Mutating an antibody Fv against the Obg OCT domain

The target was the OCT domain of the GTPase Obg from Dictyoglomus thermophilum.

Target sequence: IQETKEGRVETEEIPEVIREKDLWILKDKKTESLANKLDLYNPQAFSYFSNYIKRRGIIKLINRAKVKDGEKIKIGDYIFKYNA

Starting Fv, numbered sequentially along each chain: VH: EVQLVESGGGLVKPGGSLRLSCAASGFTISKYVMHWVRQTPEKRLEWVATITVKFGSTYFPDSVKGRFTISRDNAKNSLYLQMNSLRAEDTAVYYCARQDGYGSGGINYGMDVWGQGTTVTVSS VL: DIVMTQTPLSLSVTPGQPASISCKSSQRVDDSIFNAGRNWYLQKPGQSPQLLIYYADDRFSGVPDRFSGSGSGTDFTLKISRVEAEDVGVYYCMQRWVSPITFGGGTKVEIK

Predicted starting complex, target first:
């Protein structure tokens, strides 16, 4: 929990990967916001995003959630097929 | 029923221009990544244009870049391909195609809806 | 540009027999967190292309289970376990990992 000088308490989002039917969803505002700002059909933007995913530890979360090879994961407005 | 219908093909001389139209029904065209793919007389499939959802970014292969443009008219639920400086090698059946995946979603999904195609012949 | 090479160029198949179509890319799909788009399409006589397989091995909705995709690296395969008359047409592979999007040259499947 982060507090501001104004006495407001901002709950820091804890990244998580949740299951909905046959789709996994990444709940992480920073990663979702980045994905949504990028045109991931552009290869350089996709490469940048993939590196961000690795550095932010999202792969560790995906593994903890037991997402398997070939399952779908939604990150922001995009849906990906995971390569384990 | 989800449907795409192309129109605007015809015979044109080299150096000429044509505008192809693709009318969508049964879905909102602005919510899907859309493509133009052409099929040559030799039956090869060649991708020629993409327009994305989120930013409306457009992409083209080098063979048509600078000569072709792709656009959407959301009020008419339609996709367009403006073709300028046409060459004999642009002769083909032109298809519009929807990429599966609502919104920006299915970044690597396939083209799940195709129109019937419209024929462009570039000849003297 | 990635060149997609299909073999064979044509197949003549007795109904009920299997068929196999190979697609080789000029460079491998790079190891990434997420699968690249590798698709298979069928164009039946007089029709526009239709999606059969996407993400290398996922069947599109309504595609019979006699169709299967497989492969890794630069090599991937479409198999039809028992060819039926309705399977006649030209099969195309496609990659979307590297711009520009490129298609294979096609494999014509006919019934003997």
């Amino acid at each position: 929990i982060q507090e501001t000088k104004e006495g407001r308490v901002e709950t820091e989002e804890i990244p998580e990967v949740i299951r909905e039917k046959d789709l996994w969803i990444l709940k992480d505002k920073k990663t979702e916001s980045l994905a949504n700002k990028l045109d991931l059909y552009n290869p350089q933007a996709f490469s940048y995003f993939s590196n961000y995913i690795k550095r932010r530890g999202i792969i560790k979360l995906i593994n903890r959630a037991k997402v398997k090879d070939g399952e779908k994961i939604k990150i922001g407005d995009y849906i990906f097929k995971y390569n384990a | 029923e989800v449907q795409l219908v192309e129109s605007g093909g015809g015979l044109v001389k080299p150096g000429g221009s044509l505008r192809l139209s693709c009318a969508a029904s049964g879905f909102t065209i602005s919510k899907y990544v859309m493509h133009w793919v052409r099929q040559t007389p030799e039956k090869r499939l060649e991708w020629v244009a993409t327009i994305t959802v989120k930013f409306g970014s457009t992409y083209f292969p080098d063979s048509v870049k600078g000569r072709f443009t792709i656009s959407r008219d959301n009020a008419k639920n339609s996709l367009y391909l403006q073709m300028n400086s046409l060459r004999a090698e642009d002769t083909a059946v032109y298809y519009c195609a929807r990429q599966d995946g609502y919104g920006s979603g299915g970044i690597n999904y396939g083209m799940d809806v195709w129109g019937q195609g419209t024929t462009v012949t570039v000849s003297s | 540009d990635i060149v997609m090479t299909q073999t064979p160029l044509s197949l003549s198949v007795t109904p009920g027999q299997p068929a196999s179509i190979s697609c080789k890319s000029s460079q491998r799909v790079d190891d990434s967190i997420f699968n690249a788009g590798r698709n298979w399409y069928l164009q039946k006589p007089g029709q526009s292309p239709q999606l059969l397989i996407y993400y290398a091995d996922d069947r599109f909705s309504g595609v019979p289970d006699r169709f299967s995709g497989s492969g890794s690296g630069t090599d991937f395969t479409l198999k039809i376990s028992r060819v039926e008359a309705e399977d006649v047409g030209v099969y195309y592979c496609m990659q979307r990992w590297v711009s520009p999007i490129t298609f294979g040259g096609g494999t014509k499947v006919e019934i003997k």

All structures and rankings here came from prediction, and no affinity was measured.

The first step was VH F55I/S57Y, in CDR-H2. Phe55 lay against target Lys37, Leu38 and Asp39, and Ser57 hydrogen-bonded to that aspartate. The design ranked about the same, so the parent sequence stayed. The pose shifted, Ile55 found no lasting partner, and Tyr57 only grazed target Lys37. New contacts from VH Tyr102 to target Asp22, Leu23 and Ile79 may have offset the losses.

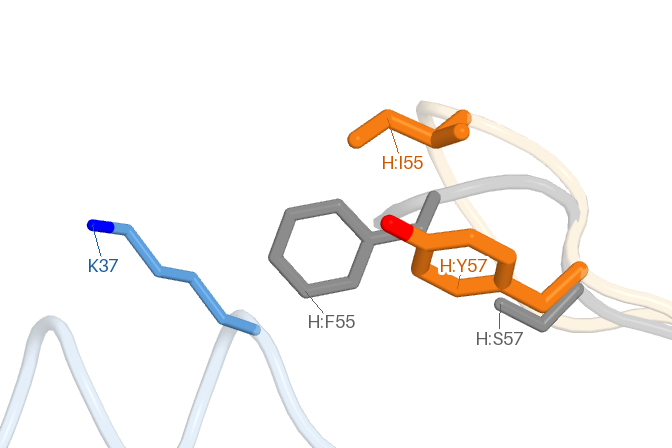
VH F55I/S57Y near target Lys37, with the old binder laid onto the new pose, old side chains in gray, new ones in orange and the target in blue. Dashes in these pictures mark polar contacts in a single prediction; a bond that most other predictions lack is treated as absent in the text.

Next came VH T52I with VL R96Q. Both original residues touched target Tyr41, and Thr52 also met target Asp39. This pair ranked better and became the parent sequence. The replacements kept the same partners while some packing elsewhere was lost, so the contacts did not explain the gain, and neither mutation could be credited alone.

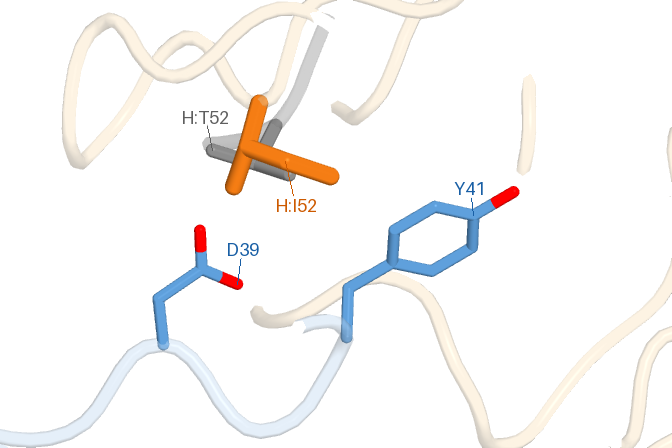
VH T52I beside target Asp39 and Tyr41.

Step three combined VH S104R with VL D57E. Ser104 had no stable contact in the parent sequence, while Asp57 formed a salt bridge with target Lys81. The ranking hardly moved, and neither was kept. Arg104 paired with target Asp22 and rested on Ile79, and Glu57 preserved the bridge, as its charge would suggest. An extra ion pair brought no evident net benefit.

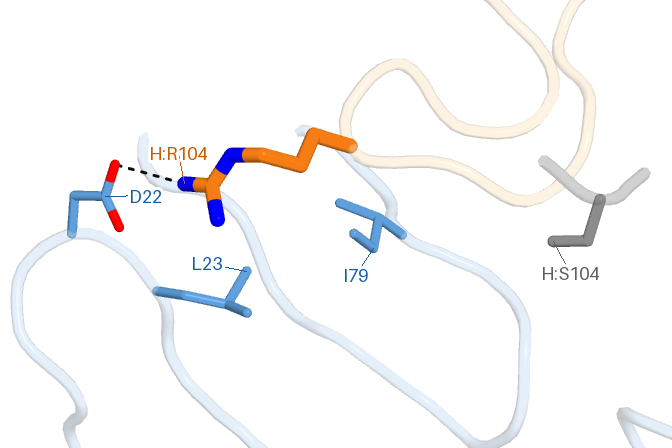
VH S104R with target Asp22, Leu23 and Ile79, the old binder laid onto the new pose.

VH G101H then replaced a CDR-H3 glycine that just brushed target Asp77. It was expected neither to help nor to hurt, and the glycine stayed. His101 settled against target Tyr78, and neighboring VH Tyr102 gained a hydrogen bond to target Asp77. There seemed to be room for a ring, but little reward for adding one.

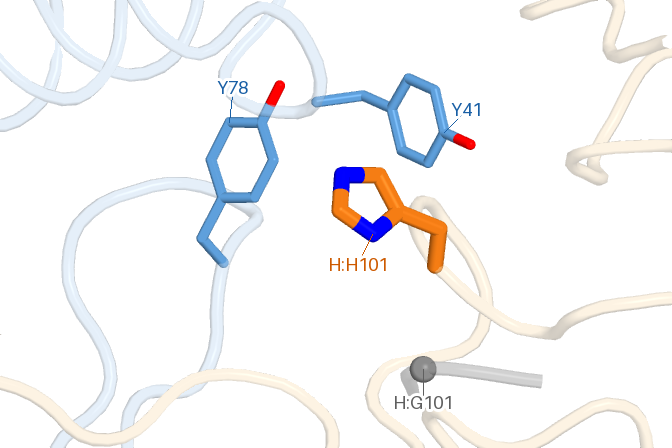
VH G101H with target Tyr41 and Tyr78.

Step five was VL F34L/N35Q, in CDR-L1. Phe34 sat among target Phe46, Phe80 and Tyr82, while Asn35 touched target Lys81 and shared a backbone hydrogen bond with it. The result was roughly level with the parent sequence, which was retained. Leu34 contacted target Phe46, Ile53 and Phe80, suggesting that an aliphatic side chain could also suit this hydrophobic patch. Gln35 kept the backbone bond and added a hydrogen bond to target Asn83.

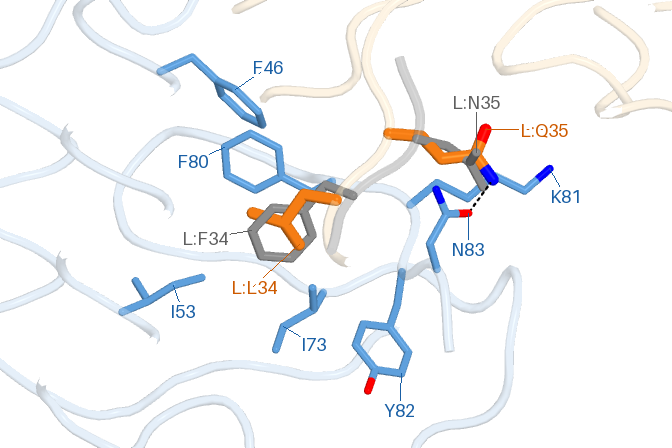
VL F34L/N35Q among target Phe46, Ile53, Phe80, Lys81 and Asn83.

Next door, VL I33D changed a residue that lay against target Lys54, Ile59 and Tyr82, with a backbone hydrogen bond to Asn83. This mutation was expected to hurt and was dropped. Asp33 held the backbone bond and formed a salt bridge with target Lys54, but the isoleucine's packing disappeared. The ion pair probably could not repay the cost of putting a charge against a largely nonpolar surface.

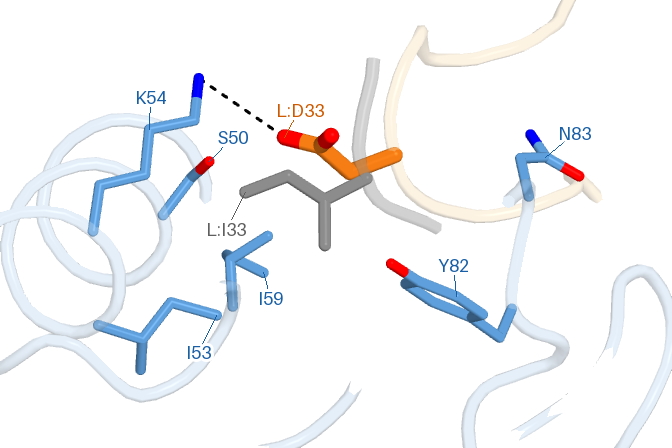
VL I33D near target Ile53, Lys54, Ile59, Tyr82 and Asn83.

Step seven paired VH Y102D with VL I33F. Tyr102 had no regular partner, and Ile33 again started against target Lys54, Ile59 and Tyr82. The design ranked worse, leaving the parent sequence in place. Asp102 made no lasting contact, and Phe33 kept all the isoleucine's partners except Tyr82. Elsewhere, VH Lys54 lost its salt bridge to target Asp77. The ring may have fitted poorly, or the new charge may have disturbed its surroundings; this step could not separate the two.

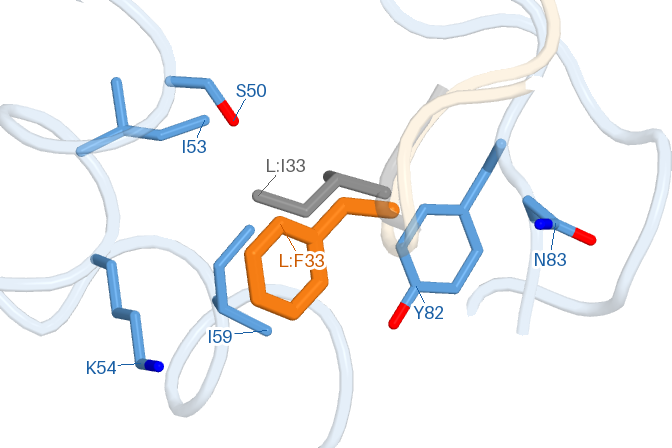
VL I33F near target Ile53, Lys54, Ile59, Tyr82 and Asn83.

Then came VH I107V with VL Y55Q. In the model of the parent sequence, Ile107 had no persistent contact, whereas Tyr55 touched target Lys72 and Lys81 and made hydrogen bonds to Ile79 and Lys81. The ranking was essentially unchanged, and the pair was set aside. Val107 nestled against target Leu40, Tyr41, Phe46 and Phe80, while Gln55 retained only the packing against target Lys81. A gain at one site may have balanced a loss at the other.

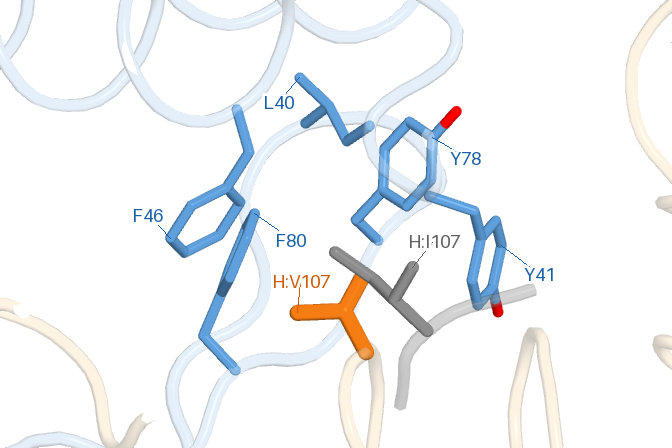
VH I107V among target Leu40, Tyr41, Phe46, Tyr78 and Phe80.

Step nine joined VH K54Y to VL I33L. VH Lys54 formed a salt bridge with target Asp77 and a hydrogen bond to the backbone of Asn36, while VL Ile33 occupied its patch around target Ile59. This design ranked far worse and was discarded. No reliable pose emerged, so there were no new contacts to interpret. Losing the salt bridge was one plausible cause, and altered branching at VL position 33 was another.

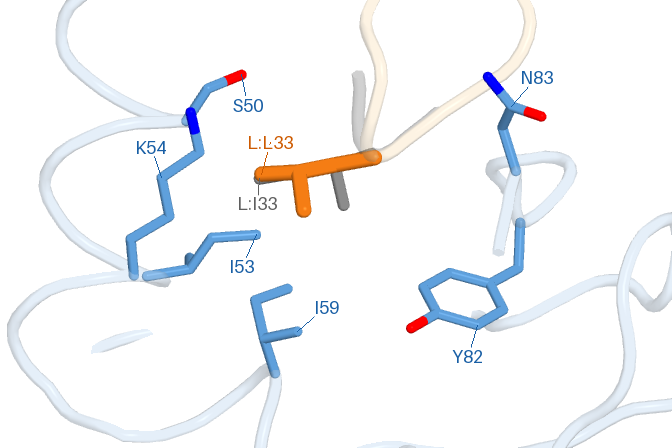
VL I33L with target Ile53, Lys54, Ile59, Tyr82 and Asn83.

In step ten, VH I52T/Y102D restored the original threonine and repeated the aspartate. Ile52 had touched target Asp39 and Tyr41, and Tyr102 had lacked a steady partner. The two designs ranked about equally, and the parent sequence stood. Thr52 gave up Tyr41 but hydrogen-bonded to Asp39, perhaps an even trade, while Asp102 remained unengaged. This hinted that VH Ile52 was not essential, and that VL I33F had been the greater liability in step seven.

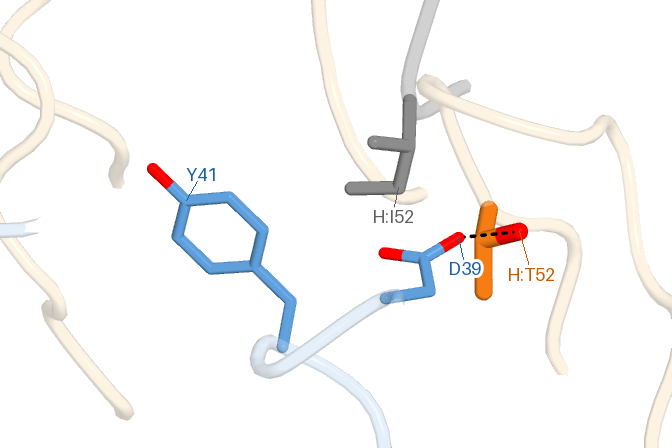
VH I52T beside target Asp39 and Tyr41.

The following step was VL N35K/W97Y. Asn35 held target Lys81 through packing and a backbone hydrogen bond, and Trp97, in CDR-L3, leaned on target Phe46. Together the mutations were expected to help, and both entered the parent sequence. Lys35 kept the old contacts and added a salt bridge to target Asp69, packing along Tyr82 and Asn83, and a hydrogen bond to Asn83. Tyr97 had no stable contact. Lysine's reach and positive tip offered the likelier explanation, although it was not tested alone.

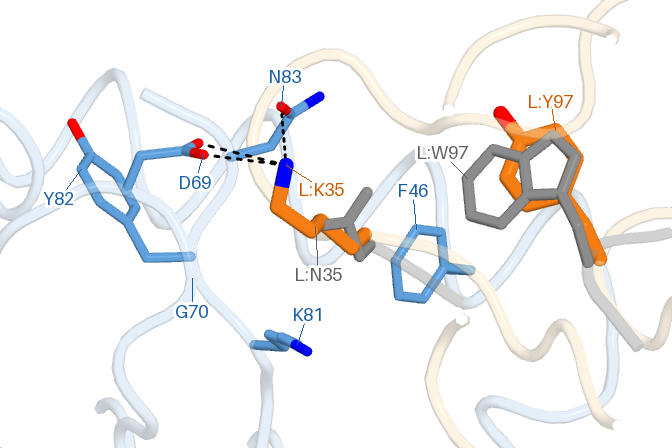
VL N35K/W97Y with target Phe46, Asp69, Lys81, Tyr82 and Asn83.

Step twelve combined VH I52T with VL K35G. Ile52 now touched only target Tyr41, while Lys35 engaged target Asp69 and the stretch from Lys81 to Asn83. A far worse ranking followed, and neither mutation was carried forward. Thr52 still met Tyr41, but Gly35 kept none of the lysine's contacts, and the pose shifted. Since the threonine had been tolerated earlier, suspicion fell on the glycine, which removed a side chain and may have loosened the loop.

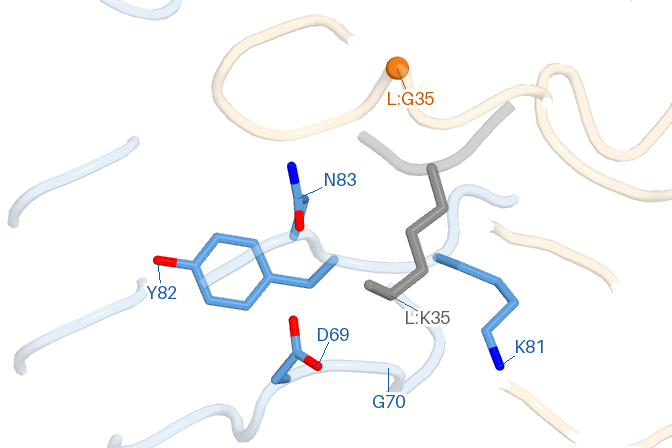
VL K35G near target Asp69, Gly70, Lys81, Tyr82 and Asn83.

VL Y55W came next, in CDR-L2. Tyr55 hydrogen-bonded to the backbone of target Ile79, and both touched target Lys81 and bonded to it through its own backbone. The mutant ranked better and took over as the parent sequence. Trp55 kept the Lys81 bond and spread across target Lys72, Ile79, Phe80 and Lys81. This single mutation earned the credit, probably because the broad indole covered enough surface to outweigh the hydrogen bonds to Ile79 lost here and at VH Gly106.

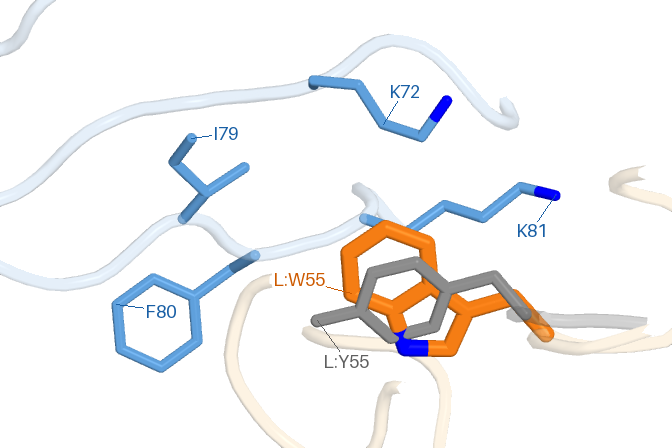
VL Y55W against target Lys72, Ile79, Phe80 and Lys81.

Step fourteen paired VH Q99H with VL W55Y. Gln99 scarcely reached target Tyr41, while Trp55 covered target Lys72 and Ile79 through Lys81. The combination was expected to hurt and was not adopted. His99 gained packing and a hydrogen bond with target Tyr41, and Tyr55 returned to its narrower footprint. Given the previous step, losing the indole was the likely cause, and the histidine did not make up for it.

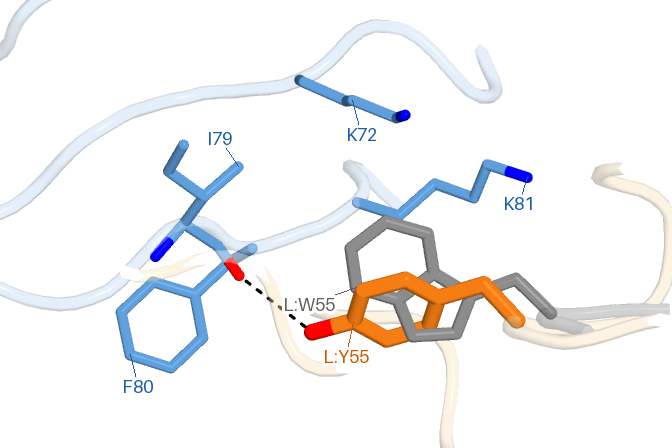
VL W55Y against target Lys72, Ile79, Phe80 and Lys81.

The best design overall came from step thirteen and carried VH T52I and VL N35K/Y55W/R96Q/W97Y. It ranked far better than the start, with moderate confidence in its predicted interface.

Final sequence: VH: EVQLVESGGGLVKPGGSLRLSCAASGFTISKYVMHWVRQTPEKRLEWVATIIVKFGSTYFPDSVKGRFTISRDNAKNSLYLQMNSLRAEDTAVYYCARQDGYGSGGINYGMDVWGQGTTVTVSS VL: DIVMTQTPLSLSVTPGQPASISCKSSQRVDDSIFKAGRNWYLQKPGQSPQLLIYWADDRFSGVPDRFSGSGSGTDFTLKISRVEAEDVGVYYCMQQYVSPITFGGGTKVEIK

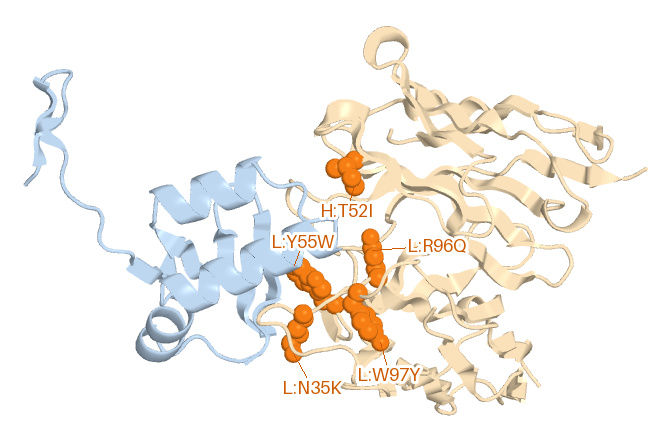
The whole final complex, with the target in pale blue, the binder in pale orange and side chains that differ from the start as orange spheres.

So what did this target want? Along its stretch from Ile79 to Asn83, the predictions favored backbone hydrogen bonds reinforced by large side chains: a broad aromatic at VL 55, and a long, positive residue at VL 35 that reached target Asp69. They favored hydrophobic residues nearby, with isoleucine at VL 33 and phenylalanine, or perhaps leucine, at VL 34. VL Asp57 and Asp58 complemented target Lys81, with Asp58 also reaching Lys72.

On the VH side, the favored model set Ile107 against target Leu40, Tyr41, Tyr78 and Phe80, and paired VH Lys54 with target Asp77. Around target Asp39, VH Ile52 and Phe55 supplied packing, and VH Ser57 and Tyr59 supplied hydrogen bonds. The predictions argued against aspartate at VL 33 and, less certainly because the mutations came in pairs, against phenylalanine or leucine there, glycine at VL 35 and tyrosine at VH 54. Extra contacts from VH positions 101 and 104 brought no clear predicted gain.